# A minibinder for a Helicobacter HxlR-type protein

A site rich in lysine and arginine poses a mixed chemical problem: the charged tips need polar partners or water, while their hydrocarbon stems and the nearby proline and aromatic rings offer nonpolar surface. Here an 80-residue minibinder faces such a site on an HTH HxlR-type domain-containing protein from an unclassified Helicobacter. Every structure and binding effect below is computed, not measured.

Target: MKKEQITNSHCPIGIFSRIFNDRWKLYIVFNIMDSKKRFKVLCDIFNPHMTQKTLSVKLKELEEEGIIAREVYAEVPPRVEYGLTPRGQTLIPIIKQIHAWGTAQYKDFEGNLSHCFVKKD

Starting binder: SKEMIEKMQELVENYMDELVSAHMDGEDANLKVIAKVLGLSQEEQDFIKENGIDLEDVMEEALNMLEDIYKALEAIKNSL

This is the structural model for those sequences.
């Protein structure tokens, strides 16, 4: 039998990079970390920068990695909300530090959170 | 009435939720729900399967249709 080669997927940094292989996954997590959200709400947050197709694909990938979970309500058709799993919740302090670091690098970036696509009610 | 339109919009949102949830569950669930939302005949479903049409693209068309319906309802609501 051939020995398997060690790959970057065994590096702890590489594990993170594999899961968060594009900026959209981190933006999704950032936007649901305070509360669960419906698909339509997430679409509105990211419109027009991310298509509905791309959003649904990223949600599937995040669920497959155990970062997010669906909560399905007993309606016909069912209402669904997306929130962080316990594993995904461990990312909250990390994401907050990334946000704080980025804010510190761009002090002329006056209160415009649209770069993180956060919209208040 | 505005209340009736809002209930219709909520139903549209639930169909969008069902589509995305079926996509996340797998290809068989995805096509079944897409067919329900788009009103696809069995012949149209067979055509999709036989020709290897990307279900993510078909789902995107279904989502776009639902978004258009939602926007039309919003316009009607705002005219009241």

Each mutant is built on and compared with the reference, the best design so far. Residues belong to the binder unless assigned to the target.

## The contact faces of helices 1 and 4

The first mutant combines Leu63Asn and Asn64Phe in helix 4. Leu63 rests against target Phe39 and Gln52, and Asn64 grazes the latter. The pair leaves a weaker predicted binder. Asn63 hydrogen-bonds to target Gln52 and Phe64 leans on it, but neither covers target Phe39, a loss of nonpolar contact that may outweigh the gains.

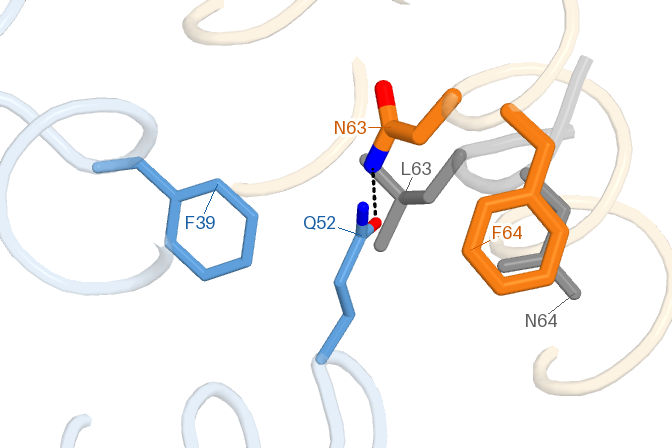
Leu63Asn and Asn64Phe beside target Phe39 and Gln52, with old side chains gray, new ones orange and target residues blue. Only one of the repeated predictions is pictured each time, with dashes for its possible hydrogen bonds; the text counts only contacts that most of the models share.

Glu13Met replaces a helix 1 residue that forms a salt bridge with target Arg38 and touches target Lys40; its partner, Asp28Glu, lies outside the interface. What they produce is tighter predicted binding, and this mutant becomes the reference. Met13 lies along both target side chains, while Glu10 gains a salt bridge to target Arg38. Methionine plausibly covers the stems as its neighbor satisfies the charge, though the two mutations are not tested separately.

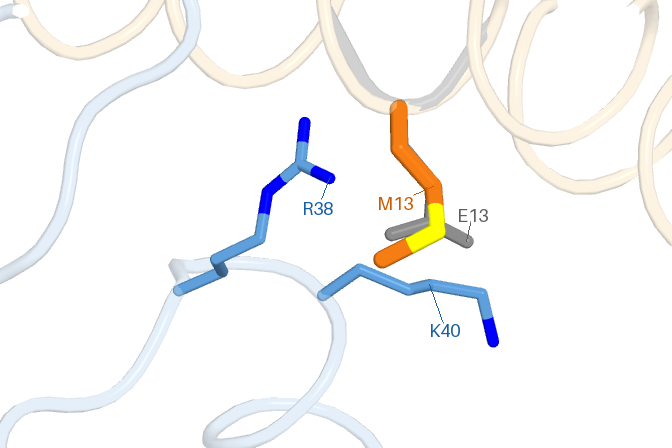
Glu13Met beside target Arg38 and Lys40.

Glu10Tyr and Glu60Trp replace that new partner of target Arg38 and a residue resting on target Lys53. If the binder takes on both, its engagement will likely be greatly impaired. Tyr10 makes no lasting contact, and Trp60 lies against target Lys40, Cys43 and Gln52 instead. Removing two acids from a basic site may cost more than the indole repays.

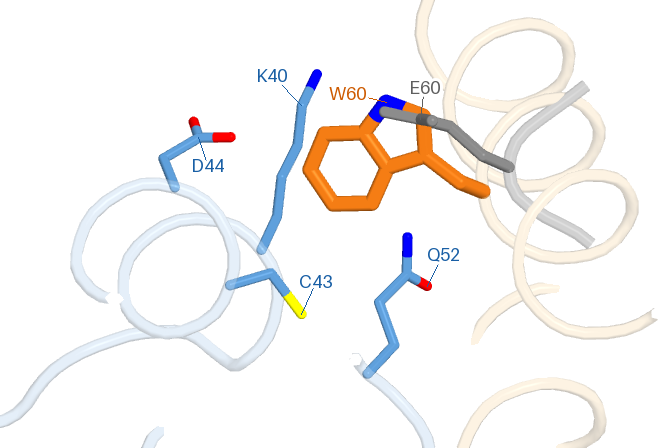
Glu60Trp near target Lys40, Cys43 and Gln52, with the old binder overlaid on the new pose.

## Along helix 1

Asp17Glu and Asp54Glu each lengthen an acid by one carbon. Asp17 pairs with target Arg38, touches target Arg79 and Val80, and hydrogen-bonds to that valine's backbone; Asp54, in a loop, only brushes target Lys53. The mutations leave a much weaker binder in the model. Glu17 keeps the salt bridge and hydrogen bond, but Asn14 and Glu18 lose target Pro78, and Glu54 has no stable contact. The extra length at position 17 may disturb the fit against the target loop.

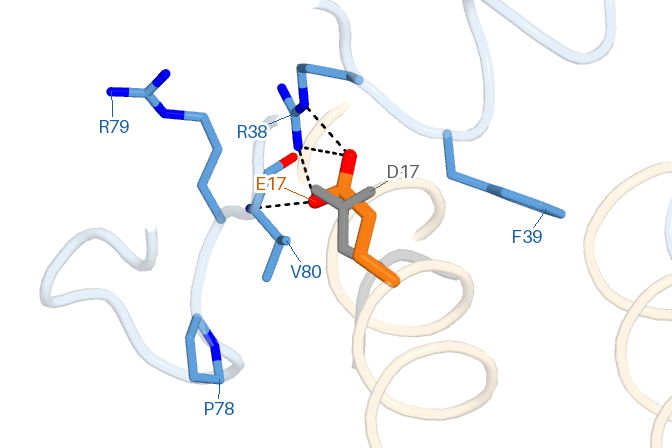
Asp17Glu among target Arg38, Pro78, Arg79 and Val80.

Asp17Glu returns with Met13Tyr, which alters the residue covering target Arg38 and Lys40. The predicted result is far weaker binding. No reliable bound arrangement emerges, so new contacts cannot be read. Both Glu17 mutants fare badly, suggesting that aspartate's length matters, although tyrosine's bulk may contribute here.

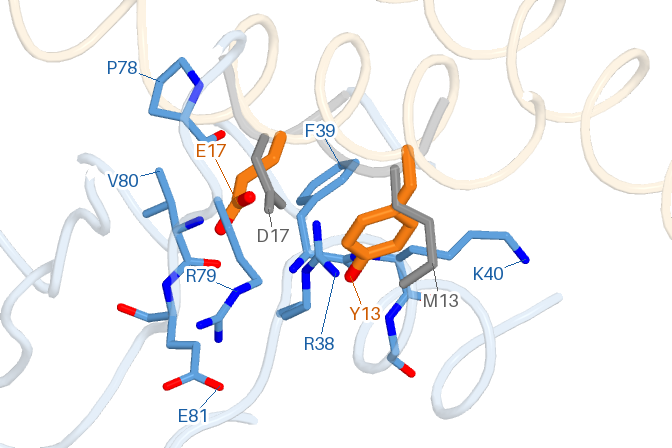
Asp17Glu and Met13Tyr overlaid on the reference pose, near target Arg38, Lys40 and Val80.

Met16Gln and Val20Pro change two residues that share target Phe39 and also touch target Lys40 and Ser56, respectively. With these, engagement is expected to be severely impaired. The binder cannot be placed with confidence. Proline probably disrupts the helix's backbone hydrogen bonding, and glutamine makes a nonpolar contact polar.

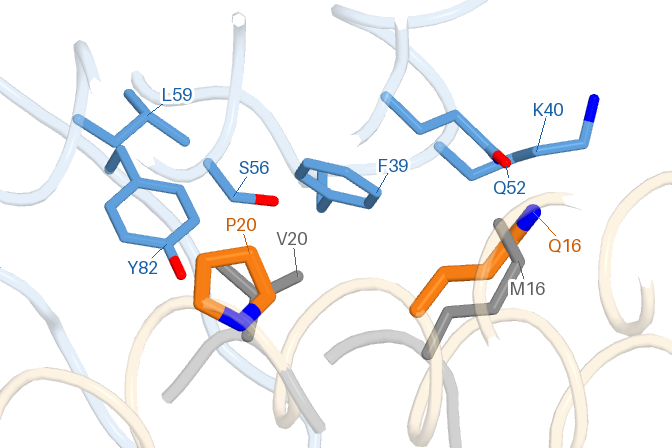
Met16Gln and Val20Pro overlaid on the reference pose, near target Phe39, Lys40 and Ser56.

Tyr15Asn and Asp25Ile replace a ring lying on target Pro77 and an acid paired with target Arg70. Together they leave a far weaker predicted binder. Its position is uncertain, perhaps because two well-separated anchors disappear at once.

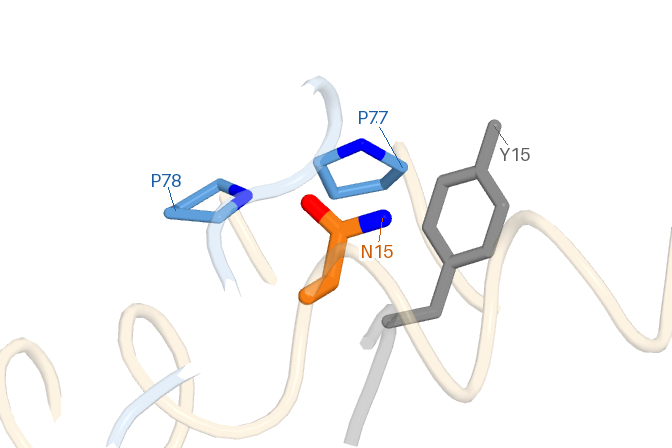
Tyr15Asn overlaid on the reference pose, beside target Pro77 and Pro78.

Met13Glu restores the starting residue against target Arg38 and Lys40, while Leu19Ile changes one with no regular target contact. What this produces is weaker computed binding. Glu13 regains its salt bridge to target Arg38, and Glu10 loses its own. This supports methionine as the useful part of the earlier gain, though Ile19 could carry its own cost.

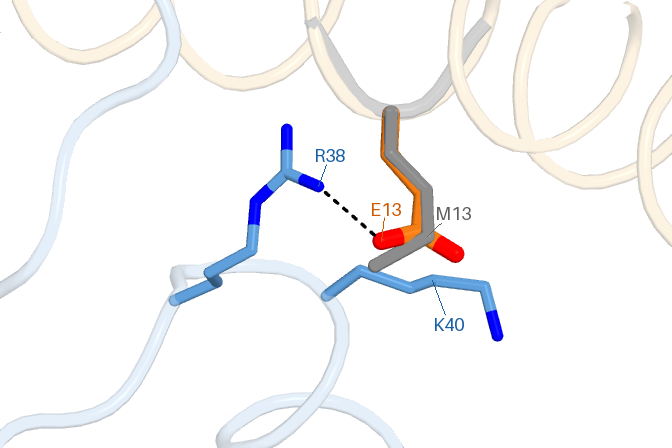
Met13Glu beside target Arg38 and Lys40.

## Around target Lys40 and Arg70

Leu63His and Glu67Asn alter the leucine on target Phe39 and Gln52 and an acid paired with target Lys40. If the binder adopts them, its engagement will likely be impaired. His63 keeps both neighbors, but Asn67 offers the lysine only a hydrogen bond, and some helix 1 packing is lost. The missing charge and the more polar residue at position 63 are both plausible causes.

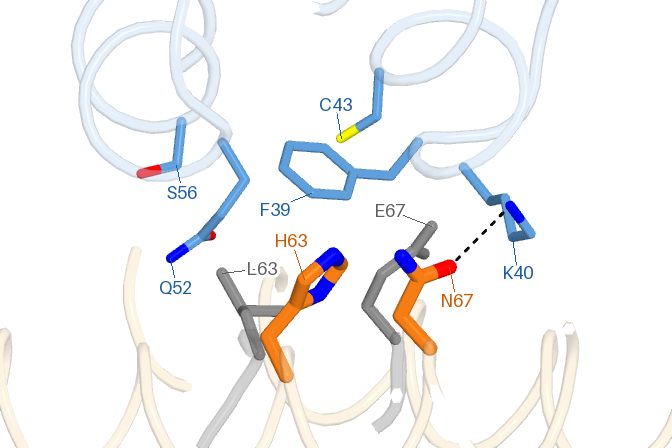
Leu63His and Glu67Asn near target Phe39, Lys40 and Gln52.

Ser21Trp replaces a serine hydrogen-bonded to target Arg70, and Tyr70Ala trims a binder ring resting on target Lys40. These leave a much weaker binder by prediction. It sits differently, with Trp21 against target Leu59, Lys60, Glu63, Arg70 and Tyr82, and Ala70 out of contact. Met24 occupies that patch in the starting design, so tryptophan may be forcing the helix to shift.

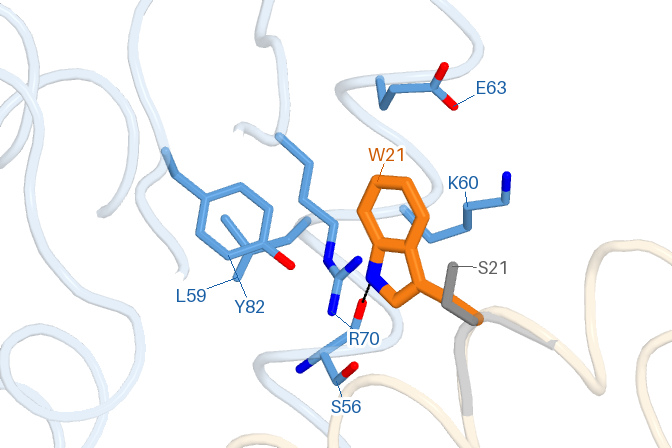
Ser21Trp among target Leu59, Lys60, Glu63, Arg70 and Tyr82, with the old binder overlaid on the new pose.

Ser21Ile and Asp25Glu change both polar partners of target Arg70. The modelled result is weaker binding. Glu25 keeps the salt bridge, while Ile21 touches target Arg70 and Val80 without serine's hydrogen bonds. Their loss, with shifted contacts at His23 and Met24, may explain the decline.

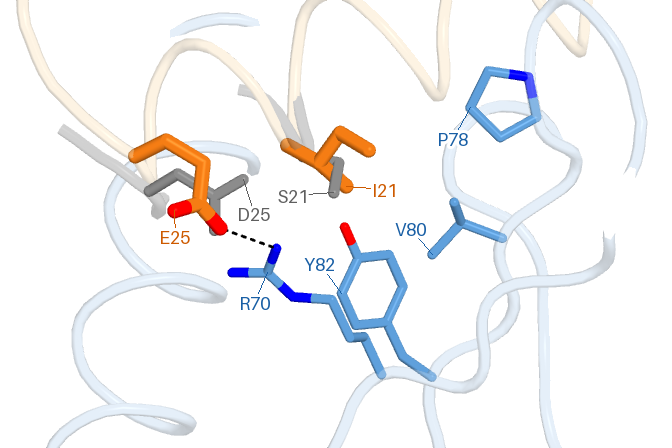
Ser21Ile and Asp25Glu near target Arg70 and Val80.

## The interface flanks and helix 2

Leu11Val and Glu56Tyr change residues lying against target Pro77 and Lys53, respectively. With both in place, engagement is predicted to be impaired. Tyr56 keeps the lysine contact and adds target Val57, but Val11 scarcely reaches the proline. Shorter reach or the loss of an acid near lysine could be responsible.

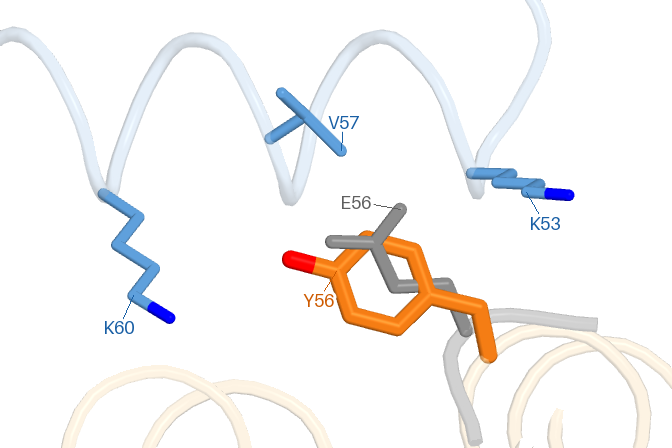
Glu56Tyr near target Lys53, Val57 and Lys60.

Asn30Leu in helix 2 and Ser79Gln at the end of helix 4 affect residues with no sustained target contact. They leave a stronger predicted binder, which becomes the reference. Neither new side chain engages the target, although His23 gains a hydrogen bond to target Ser56. The contacts do not readily explain the gain; better helix formation is one possibility.

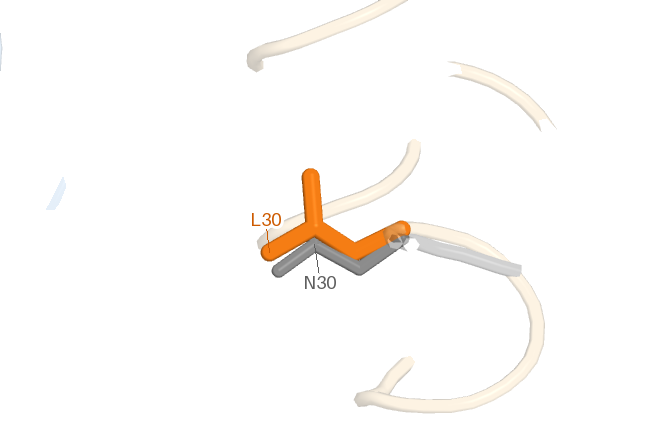
Asn30Leu, with no target residue near enough to draw.

Met24Ile changes a residue nestled among target Lys60, Glu63, Arg70 and Tyr82, and Glu27Asp one outside the interface. What they produce is essentially unaltered predicted binding, so the reference stays. Ile24 keeps those neighbors and adds target Leu59, suggesting that this patch accepts more than one hydrophobic shape.

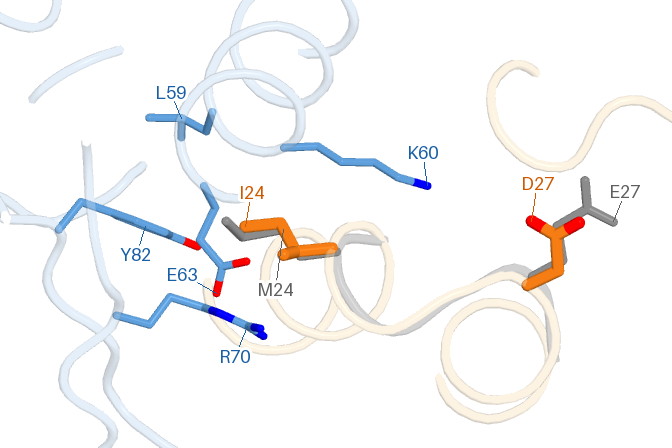
Met24Ile and Glu27Asp, with target Leu59, Lys60, Glu63, Arg70 and Tyr82.

Asp25Ile and Glu56Tyr now come together, replacing the acids at target Arg70 and Lys53. If the binder takes on this pair, its engagement will likely be sharply impaired. Both new side chains only skim the target, and Met59 loses contact with target Ser56. The lost salt bridge is a probable contributor, consistent with the other Ile25 mutant.

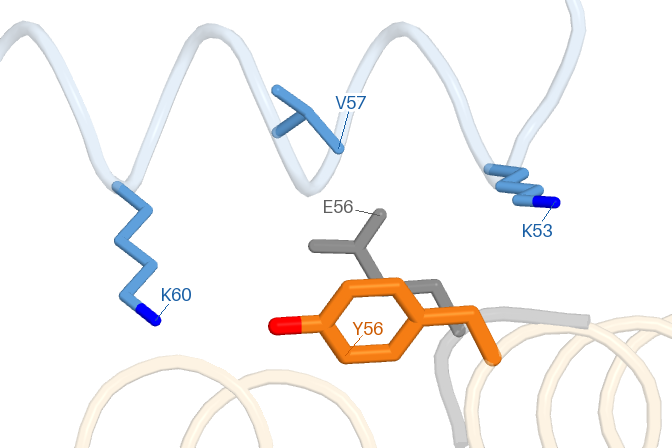
Glu56Tyr beside target Lys53, Val57 and Lys60.

Leu11Tyr and Met13Trp put aromatic rings where leucine meets target Pro77 and methionine covers target Arg38 and Lys40. They leave a far weaker binder in the computation. No dependable pose is found, so crowding by the larger rings remains a guess.

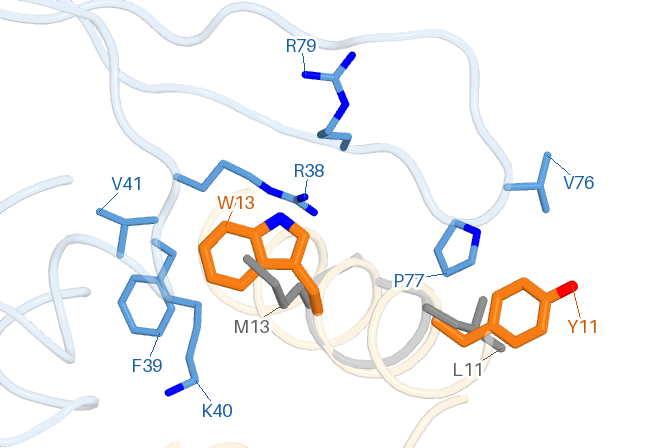
Leu11Tyr and Met13Trp overlaid on the reference pose, near target Arg38, Lys40 and Pro77.

## The whole interface

The best design carries Glu13Met, Asp28Glu, Asn30Leu and Ser79Gln. It is predicted to bind far better than the start, with a confidently modelled interface.

Final binder: SKEMIEKMQELVMNYMDELVSAHMDGEEALLKVIAKVLGLSQEEQDFIKENGIDLEDVMEEALNMLEDIYKALEAIKNQL

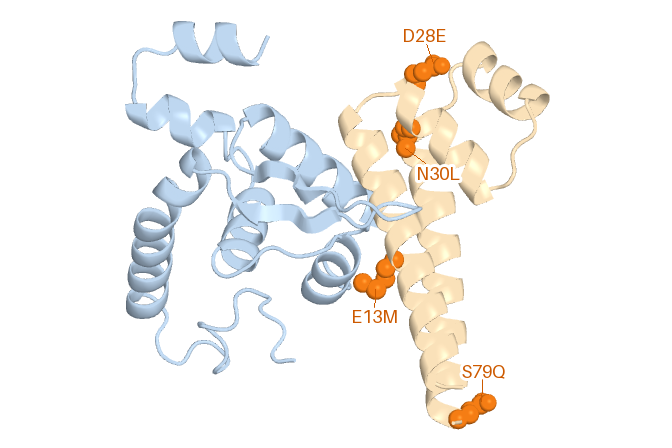
The final complex, with the target pale blue, the binder pale orange and the changed side chains as orange spheres.

The predictions favor an interface carried by helix 1 and supported by helix 4, although paired mutations make each positional preference an inference. Acids should meet the basic residues: Glu10 and the short Asp17 at target Arg38, Asp25 at target Arg70, Glu67 at target Lys40, and Glu56, Asp57 and Glu60 around target Lys53. Position 21 suits a small hydrogen-bonding residue, and Asn14, never mutated, hydrogen-bonds to target Arg38 and the backbone of target Pro77.

Between these, the models favor nonpolar cover: Leu11 and Tyr15 on target Pro77, flexible Met13 along target Arg38 and Lys40, Met16, Val20 and Leu63 around target Phe39, and methionine or isoleucine at position 24. Residues outside the interface are also worth varying. The changes to avoid are proline within helix 1, bulky aromatics at positions 11, 13 and 21, and removing an acid when no neighbor can take over its salt bridge.